# Designing a minibinder against a PIN domain protein from the TACK group

The surface this binder covers is a largely helical patch on a PIN domain-containing protein from the TACK group of archaea. Hydrophobic side chains and a glycine form its middle, with arginines at one end, a histidine at the other and a lysine alongside. The binder is a helical miniprotein of 82 residues. Every structure and every effect on binding described here comes from computation rather than experiment.

Target sequence: MKSRLIFDTGPIFLYFAEDKQVKEMFDEVIAERAEGYTCETNIAEFYYKTCEKLGREVAEVRHTSIRHSKMSILAVDERLTRVAGGLKCIHRSKISLADAYIVAAAKMLGGTLVTTDPQLAELKLVQTRLLSIP

Starting binder sequence: MTPEEFEKEIREQIAKFDIPEEEKRKGFALAMELMRKLVKKLRDAGKSEEQVEDDLEIMKINFLDAFEFGGVEAAREFHKGV

Predicted complex (target, then binder):
Amino acid sequence: MKSRLIFDTGPIFLYFAEDKQVKEMFDEVIAERAEGYTCETNIAEFYYKTCEKLGREVAEVRHTSIRHSKMSILAVDERLTRVAGGLKCIHRSKISLADAYIVAAAKMLGGTLVTTDPQLAELKLVQTRLLSIP
Amino acid sequence: MTPEEFEKEIREQIAKFDIPEEEKRKGFALAMELMRKLVKKLRDAGKSEEQVEDDLEIMKINFLDAFEFGGVEAAREFHKGV
Repeated sequence: MKSRLIFDTGPIFLYFAEDKQVKEMFDEVIAERAEGYTCETNIAEFYYKTCEKLGREVAEVRHTSIRHSKMSILAVDERLTRVAGGLKCIHRSKISLADAYIVAAAKMLGGTLVTTDPQLAELKLVQTRLLSIP
Repeated sequence: MTPEEFEKEIREQIAKFDIPEEEKRKGFALAMELMRKLVKKLRDAGKSEEQVEDDLEIMKINFLDAFEFGGVEAAREFHKGV
């Protein structure tokens, strides 16, 4: 059974920054040796932060690249929202709303959360792989 | 998931937590109470069995998260009013 990798926004930034560790994980997804998932909320976060730092055209190019990749982008639907809302309610300020959605996705898919956020990883809400930011 | 599957998974997952046995028993009892109330509420509202099973899967995830994080008290508070 293939592993399921659930990518938070941080690892997506690292991918475009050509981080070696993240590149290896994305290569596994491209080769279909692992399944890669993220959520529309994370794509929105990636877009706006890229837009702020590098401009709209770079954000659009990179956004399009993600959409045409092997990454599965999860829609925000009722079931995901009800799980994510519960997580946000329980953990309050310890997680953002975007964190709640990606953790919910990891729980529902039985996958491993890949994140660069050490505070989120410390909570141990789901099986988590923490990546360091160089 | 069916009510029977919900019971089985709650029992199995709670057994794994590093908490006192009395807390495990209270957590299991609370989960069963909440499941019965939810199933009755949904069926009384005319929901399909498919909808009941979907809602039970959501309840399992949220219950176990709350219970693991803050025990019976957190799980009860999260589900107050059910």

The binder's third helix makes most of the starting contacts. Its D55 forms a salt bridge with target R82, I58 rests against target R79, R82 and V83, and I61 touches target V83 and K107. Farther along, binder D65 lies against target L87 and I90 and hydrogen-bonds to H91, while binder A66 meets I90 and binder F69 meets H91. From the fourth helix, binder F78 covers target G86, C89 and I90.

Substitutions always refer to the binder. Each trial is made on, and compared with, the best design so far, called the baseline.

## The third helix, from V83 to H91

Trial 1 is I58V, and computed binding stays about level. Valine is one carbon smaller than isoleucine, and it keeps target R82 and V83 while letting go of R79. Nearby, binder N62 gains a hydrogen bond to the backbone of target V83. The loss and gain may offset each other, or both may matter little. The baseline keeps I58.

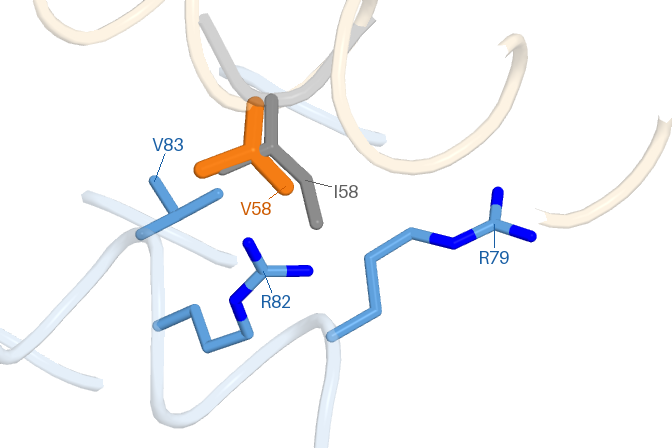
The I58V substitution beside target R79, R82 and V83, with the old side chain in gray, the new one in orange and target residues in blue. Throughout, dashed lines are the polar contacts of just the one model drawn; the description keeps to bonds found in a majority of the models.

Trial 2 makes D65W, and computed binding goes down. The aspartate fits against target L87 and I90 and offers H91 a hydrogen bond. With tryptophan, the binder cannot be placed reliably, so there are no new contacts to interpret. A large ring system is plausibly a poor replacement for a compact, charged group here, and D65 stays.

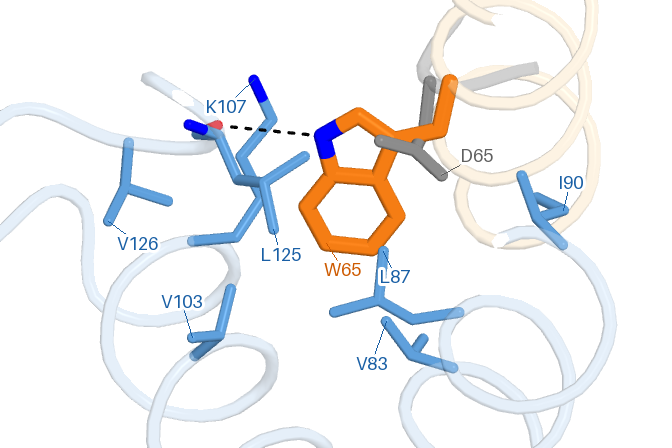
D65W with target V83, L87, I90, K107 and L125 among the residues drawn.

Trial 3, I58Y+F69M, lowers computed binding. These positions lie toward opposite ends of the interface, with I58 against target V83 and the arginines and F69 against target H91. The modelled arrangement becomes uncertain. Tyrosine might crowd its site, or methionine might miss the contact an aromatic ring makes with histidine, but the pair cannot be separated and neither is kept.

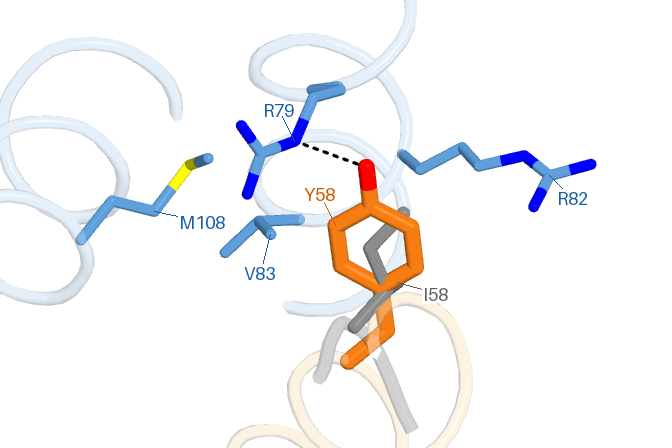
The I58Y substitution with target R79, R82, V83 and M108.

With D65M in trial 4, computed binding goes down. Methionine might seem suited to target L87 and I90, but it gives up the carboxylate that bonds to H91, and again no dependable binding geometry emerges. Since a flexible hydrophobic chain also falls short, tryptophan's bulk is probably not the whole explanation for trial 2. The position appears to need aspartate's polar chemistry, and the starting design remains the baseline.

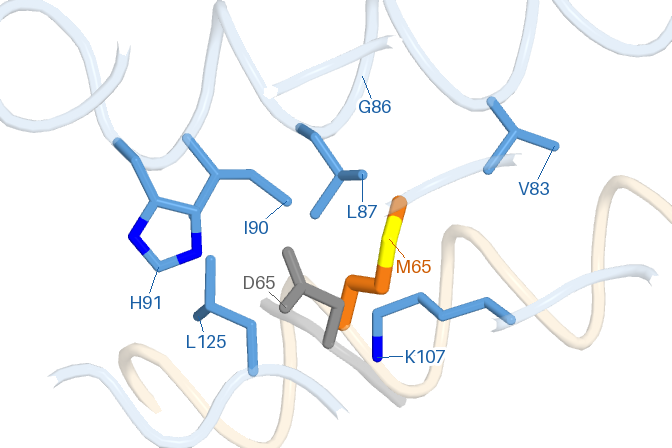
D65M among target V83, G86, L87, I90, H91, K107 and L125.

## The rims of the interface and the helices behind it

Trial 5 combines E57Y+F69H, and computed binding goes up. Binder E57 only grazes target R79, whereas tyrosine lies against both R79 and M108. Aromatic rings often pair well with arginine and methionine side chains. At the other rim, histidine keeps the phenylalanine's contact with target H91, reaches L125 and hydrogen-bonds to the backbone of K124, which a phenyl ring cannot do.

The middle changes too. Binder N62 bonds to the backbone of target V83, and binder D65 now meets target K107 in a salt bridge. The gain belongs to the two substitutions together, and both enter the baseline.

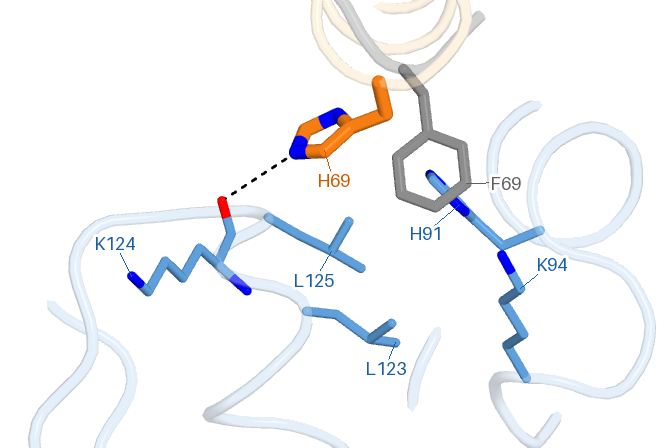
The F69H substitution beside target H91, K94, L123, K124 and L125.

R36K, in trial 6, leaves computed binding essentially unchanged. Position 36 is in the binder's second helix, where neither arginine nor lysine makes a lasting contact with the target. The exchange also preserves the positive charge, so little effect is to be expected. It is not carried forward.

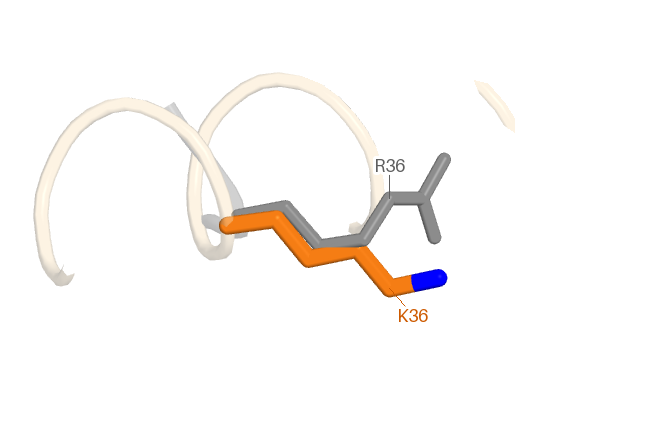
R36K, with no target residue close enough to be drawn.

In trial 7, Y57W+I58V, computed binding goes down. Tryptophan touches the same target residues as tyrosine, R79 and M108, while valine again loses R79 and retains R82 and V83. The earlier neutral result for I58V casts suspicion on tryptophan, but that test had glutamate at 57, and the shorter side chain could cost more in this setting. The baseline keeps Y57 and I58.

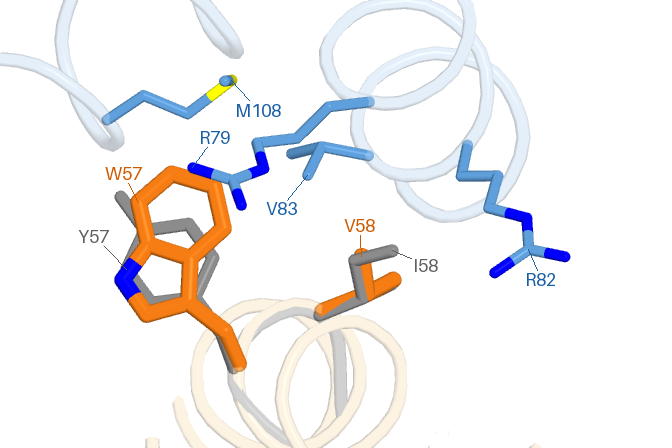
Y57W+I58V with target R79, R82, V83 and M108.

Trial 8 tests R11K, and computed binding holds roughly steady. This position in the binder's first helix has no consistent partner on the target before or after. Like trial 6, it is a conservative exchange away from the interface and says little about what the target prefers. R11 remains.

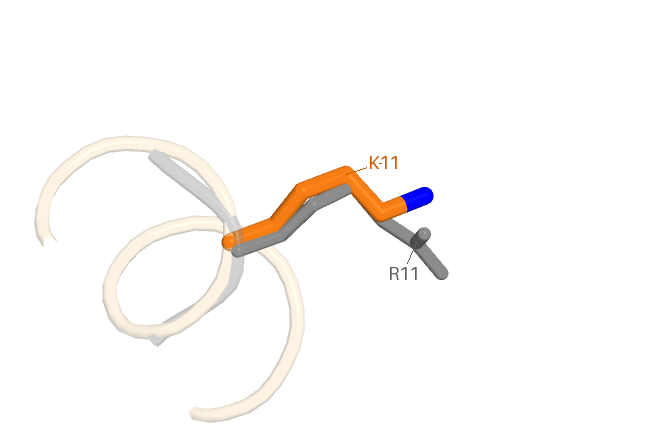
R11K, which has no target residue near enough to show.

## Along the third helix, between R79 and the K124 loop

Trial 9 is N62S+H69N, and computed binding goes down sharply. In the baseline, binder N62 bonds to the backbone of target V83, while binder H69 bonds to that of K124 and touches H91 and L125. The variant has no trustworthy placement on the target. Both replacements can form hydrogen bonds, but both are smaller, so lost reach or contact surface is a reasonable guess. Either or both could be responsible, and neither is retained.

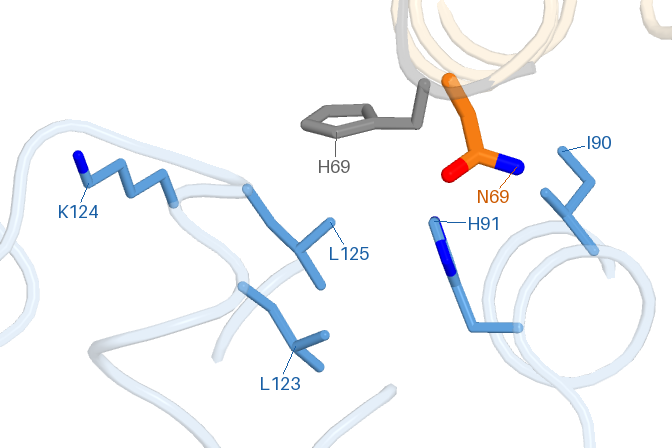
The H69N substitution near target I90, H91, L123, K124 and L125.

Computed binding also goes down with I61V in trial 10. Valine touches target V83 and K107, just as isoleucine does, so the identity of the partners does not explain the drop. The missing carbon may leave a looser fit against V83 and the hydrocarbon stem of the lysine. I61 stays, and the same trimming evidently has different costs at 58 and 61.

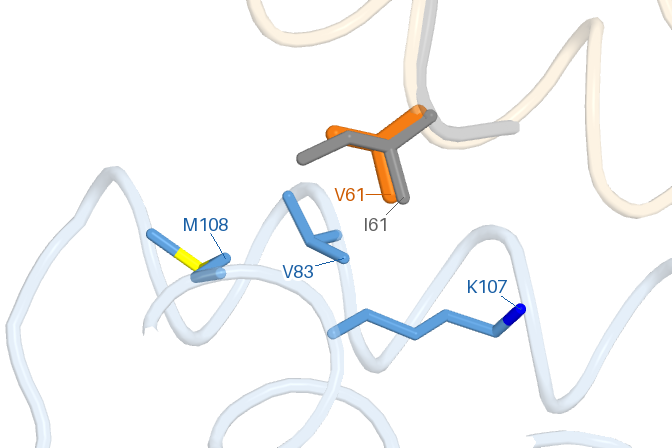
I61V beside target V83, K107 and M108.

Trial 11 pairs D54W+Y57E, and computed binding goes down. Baseline D54 forms a salt bridge with target R79, and tryptophan finds no stable contact in its place. Glutamate at 57 takes over the salt bridge, but the tyrosine's contact with target M108 disappears, as does the bond from binder N62 to the V83 backbone. Supplying R79 with an acid from another position is apparently not enough to cover these losses. The pair is dropped.

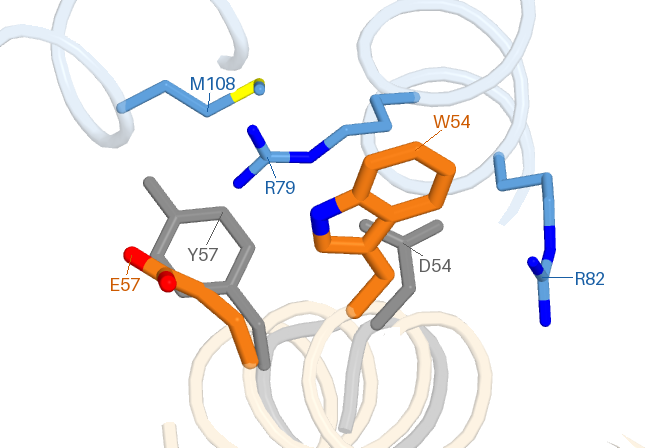
D54W+Y57E with target R79, R82 and M108.

D54E is the only substitution in trial 12, and computed binding goes up. Both acids form a salt bridge with target R79, so there is no new partner to account for the gain. Glutamate's extra methylene may let the carboxylate meet the arginine at a better distance or angle, and glutamate generally suits a helix better than aspartate does. E54 joins the baseline.

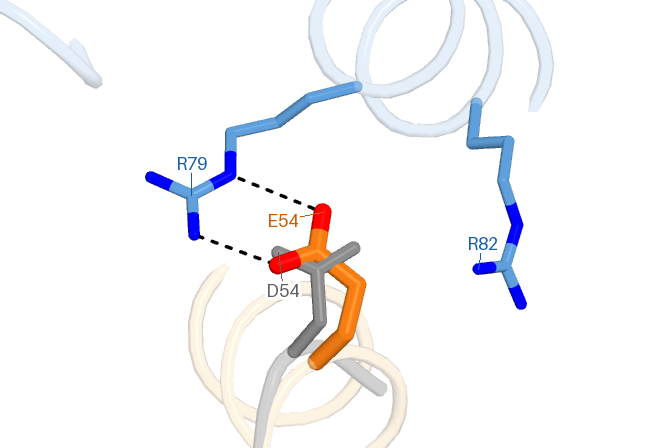
D54E beside target R79 and R82.

## The center of the patch and its neighbors

Trial 13, I58F, sends computed binding down steeply. In the current baseline, I58 touches target R82 and V83, and phenylalanine adds R79. Its neighbors lose ground, however: binder I61 parts from target K107, and binder N62 loses both its bond to the V83 backbone and a contact it now has with G86. The ring probably props the helix away from the target, a reading that also fits the tyrosine in trial 3. I58 is kept.

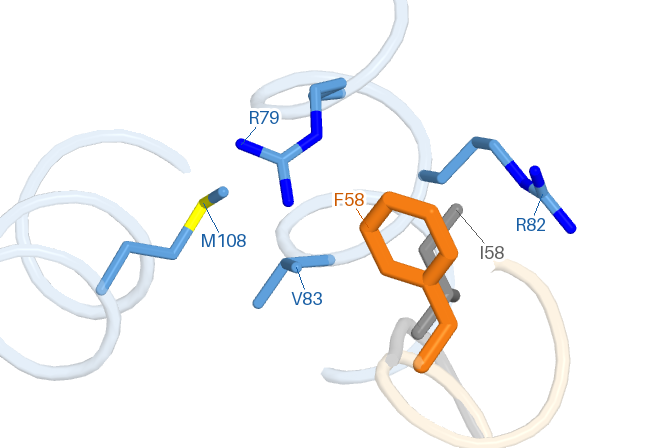
I58F with target R79, R82, V83 and M108.

Trial 14 makes N62L, and computed binding goes up. Asparagine bonds to the backbone of target V83 and touches G86. Leucine gives up that bond and settles against V83, G86, L87 and I90. Glycine has no side chain, so G86 leaves a shallow hollow among hydrophobic neighbors, and filling it with a nonpolar group appears to be worth more than the hydrogen bond. The small, polar serine of trial 9 would fill it poorly. L62 becomes part of the baseline.

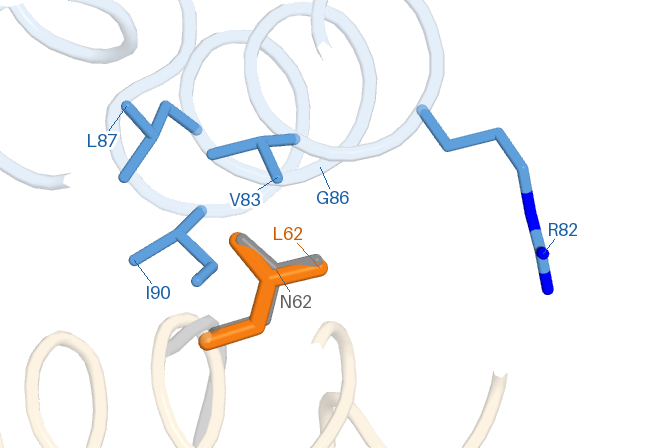
N62L against target R82, V83, G86, L87 and I90.

With D65Q in trial 15, computed binding goes down by a wide margin. Glutamine still touches target L87, adds I90, and hydrogen-bonds to both H91 and K107, but a neutral amide cannot preserve the salt bridge with K107. Binder I61 also loses K107, and binder H69 loses L125 and its bond to the K124 backbone. Tryptophan, methionine and glutamine are all larger than aspartate and all uncharged, so charge, compactness or both may be what this site needs. D65 remains.

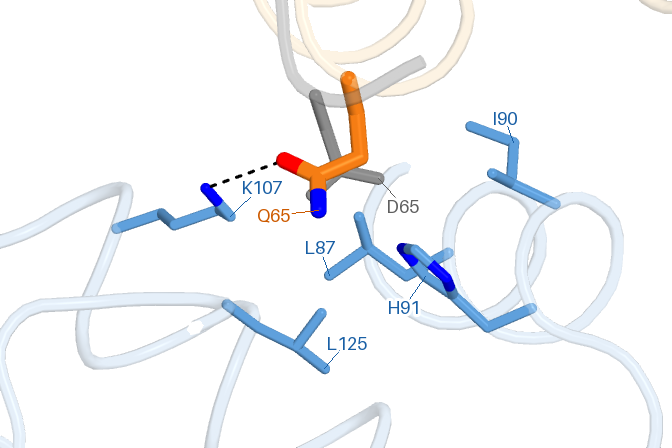
D65Q among target L87, I90, H91, K107 and L125.

## The fourth helix and the two ends of the binding face

Trial 16 introduces H79F, and computed binding goes up. This is the binder's position 79, in its fourth helix, and should not be confused with target R79. Neither histidine nor phenylalanine holds a contact with the target, so the interface offers no direct explanation. Phenylalanine might steady the binder's own fold or help position the adjacent F78, though that is conjecture. F79 is carried forward.

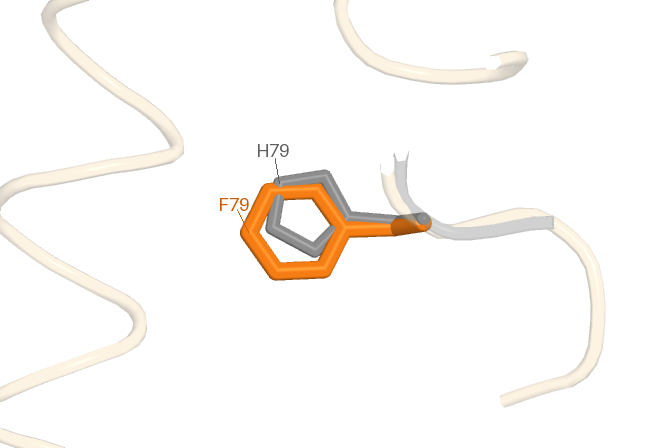
H79F in the binder, with no target residue within drawing range.

A66N follows in trial 17, and computed binding goes down markedly. Asparagine touches target I90, as alanine does, but contacts open up elsewhere: binder I58 and L62 both lose target V83, and binder F78 loses G86. A larger, polar group at this close approach seems to disturb the seating of the whole face. The baseline retains A66.

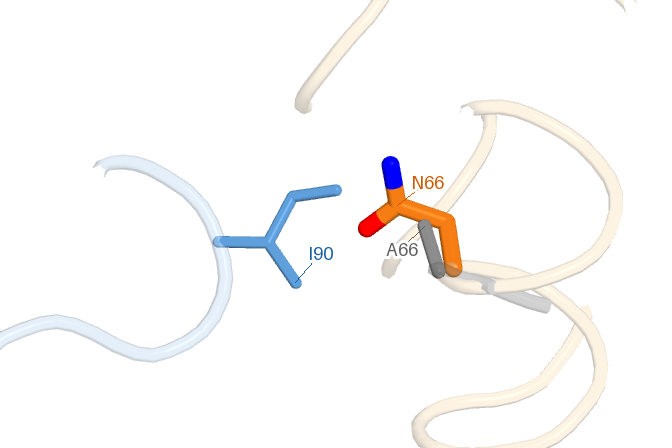
A66N beside target I90.

In trial 18, E54H takes computed binding down a long way. Histidine still lies against target R79, but the salt bridge is gone, as expected for a mostly neutral ring. Both acids tried at 54 pair with this arginine, while neither histidine nor tryptophan does, which suggests that negative charge matters more here than contact alone. E54 stays.

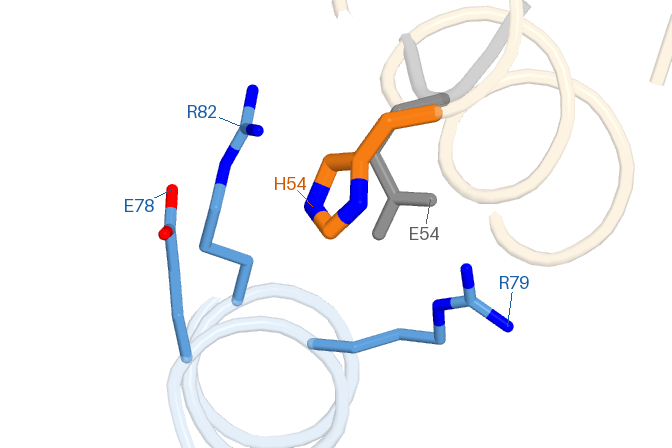
E54H near target E78, R79 and R82.

## The assembled interface

The best design overall is the baseline from trial 16, carrying D54E+E57Y+N62L+F69H+H79F. Its computed binding is far above that of the starting design, and its interface is predicted with confidence.

Final binder sequence: MTPEEFEKEIREQIAKFDIPEEEKRKGFALAMELMRKLVKKLRDAGKSEEQVEEDLYIMKILFLDAFEHGGVEAAREFFKGV

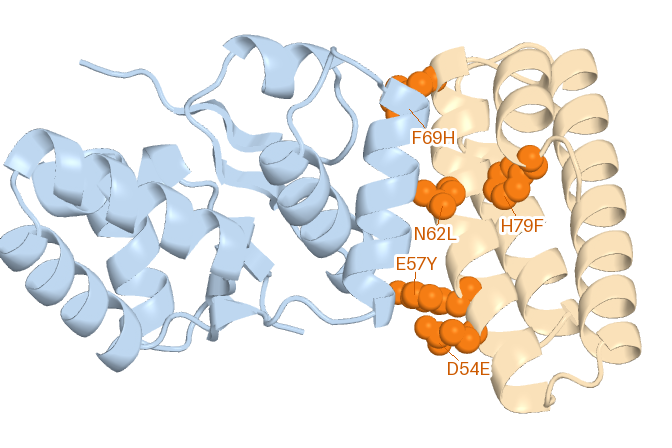
The whole final complex, with the target in pale blue, the binder in pale orange and the side chains that differ from the start as orange spheres.

At the arginine end of the patch, the predictions favor an acid at binder position 54 facing target R79, with glutamate preferred to aspartate. Binder Y57 also rests against R79, although its contact with M108 is absent from the final model. Binder D55 pairs with target R82, but was never varied.

In the middle, the predictions favor aliphatic side chains of closely matched size: isoleucine at 58 and 61 around target V83, leucine at 62 over the G86 hollow, and alanine at 66 against I90. Binder F78, also never varied, covers target G86, C89 and I90.

Toward the other end, they favor aspartate at 65, where it engages both target H91 and K107, and histidine at 69, which reaches H91, L125 and the K124 backbone. The benefit of H69 is seen only together with Y57. Away from the contacts, phenylalanine is preferred to histidine at binder position 79.

The changes to avoid, by these predictions, are removing the charge at 54 or 65, putting an aromatic ring at 58, shortening 61, and placing a larger polar group at 66. A substitution that gains a contact of its own can still lower computed binding when its neighbors lose theirs.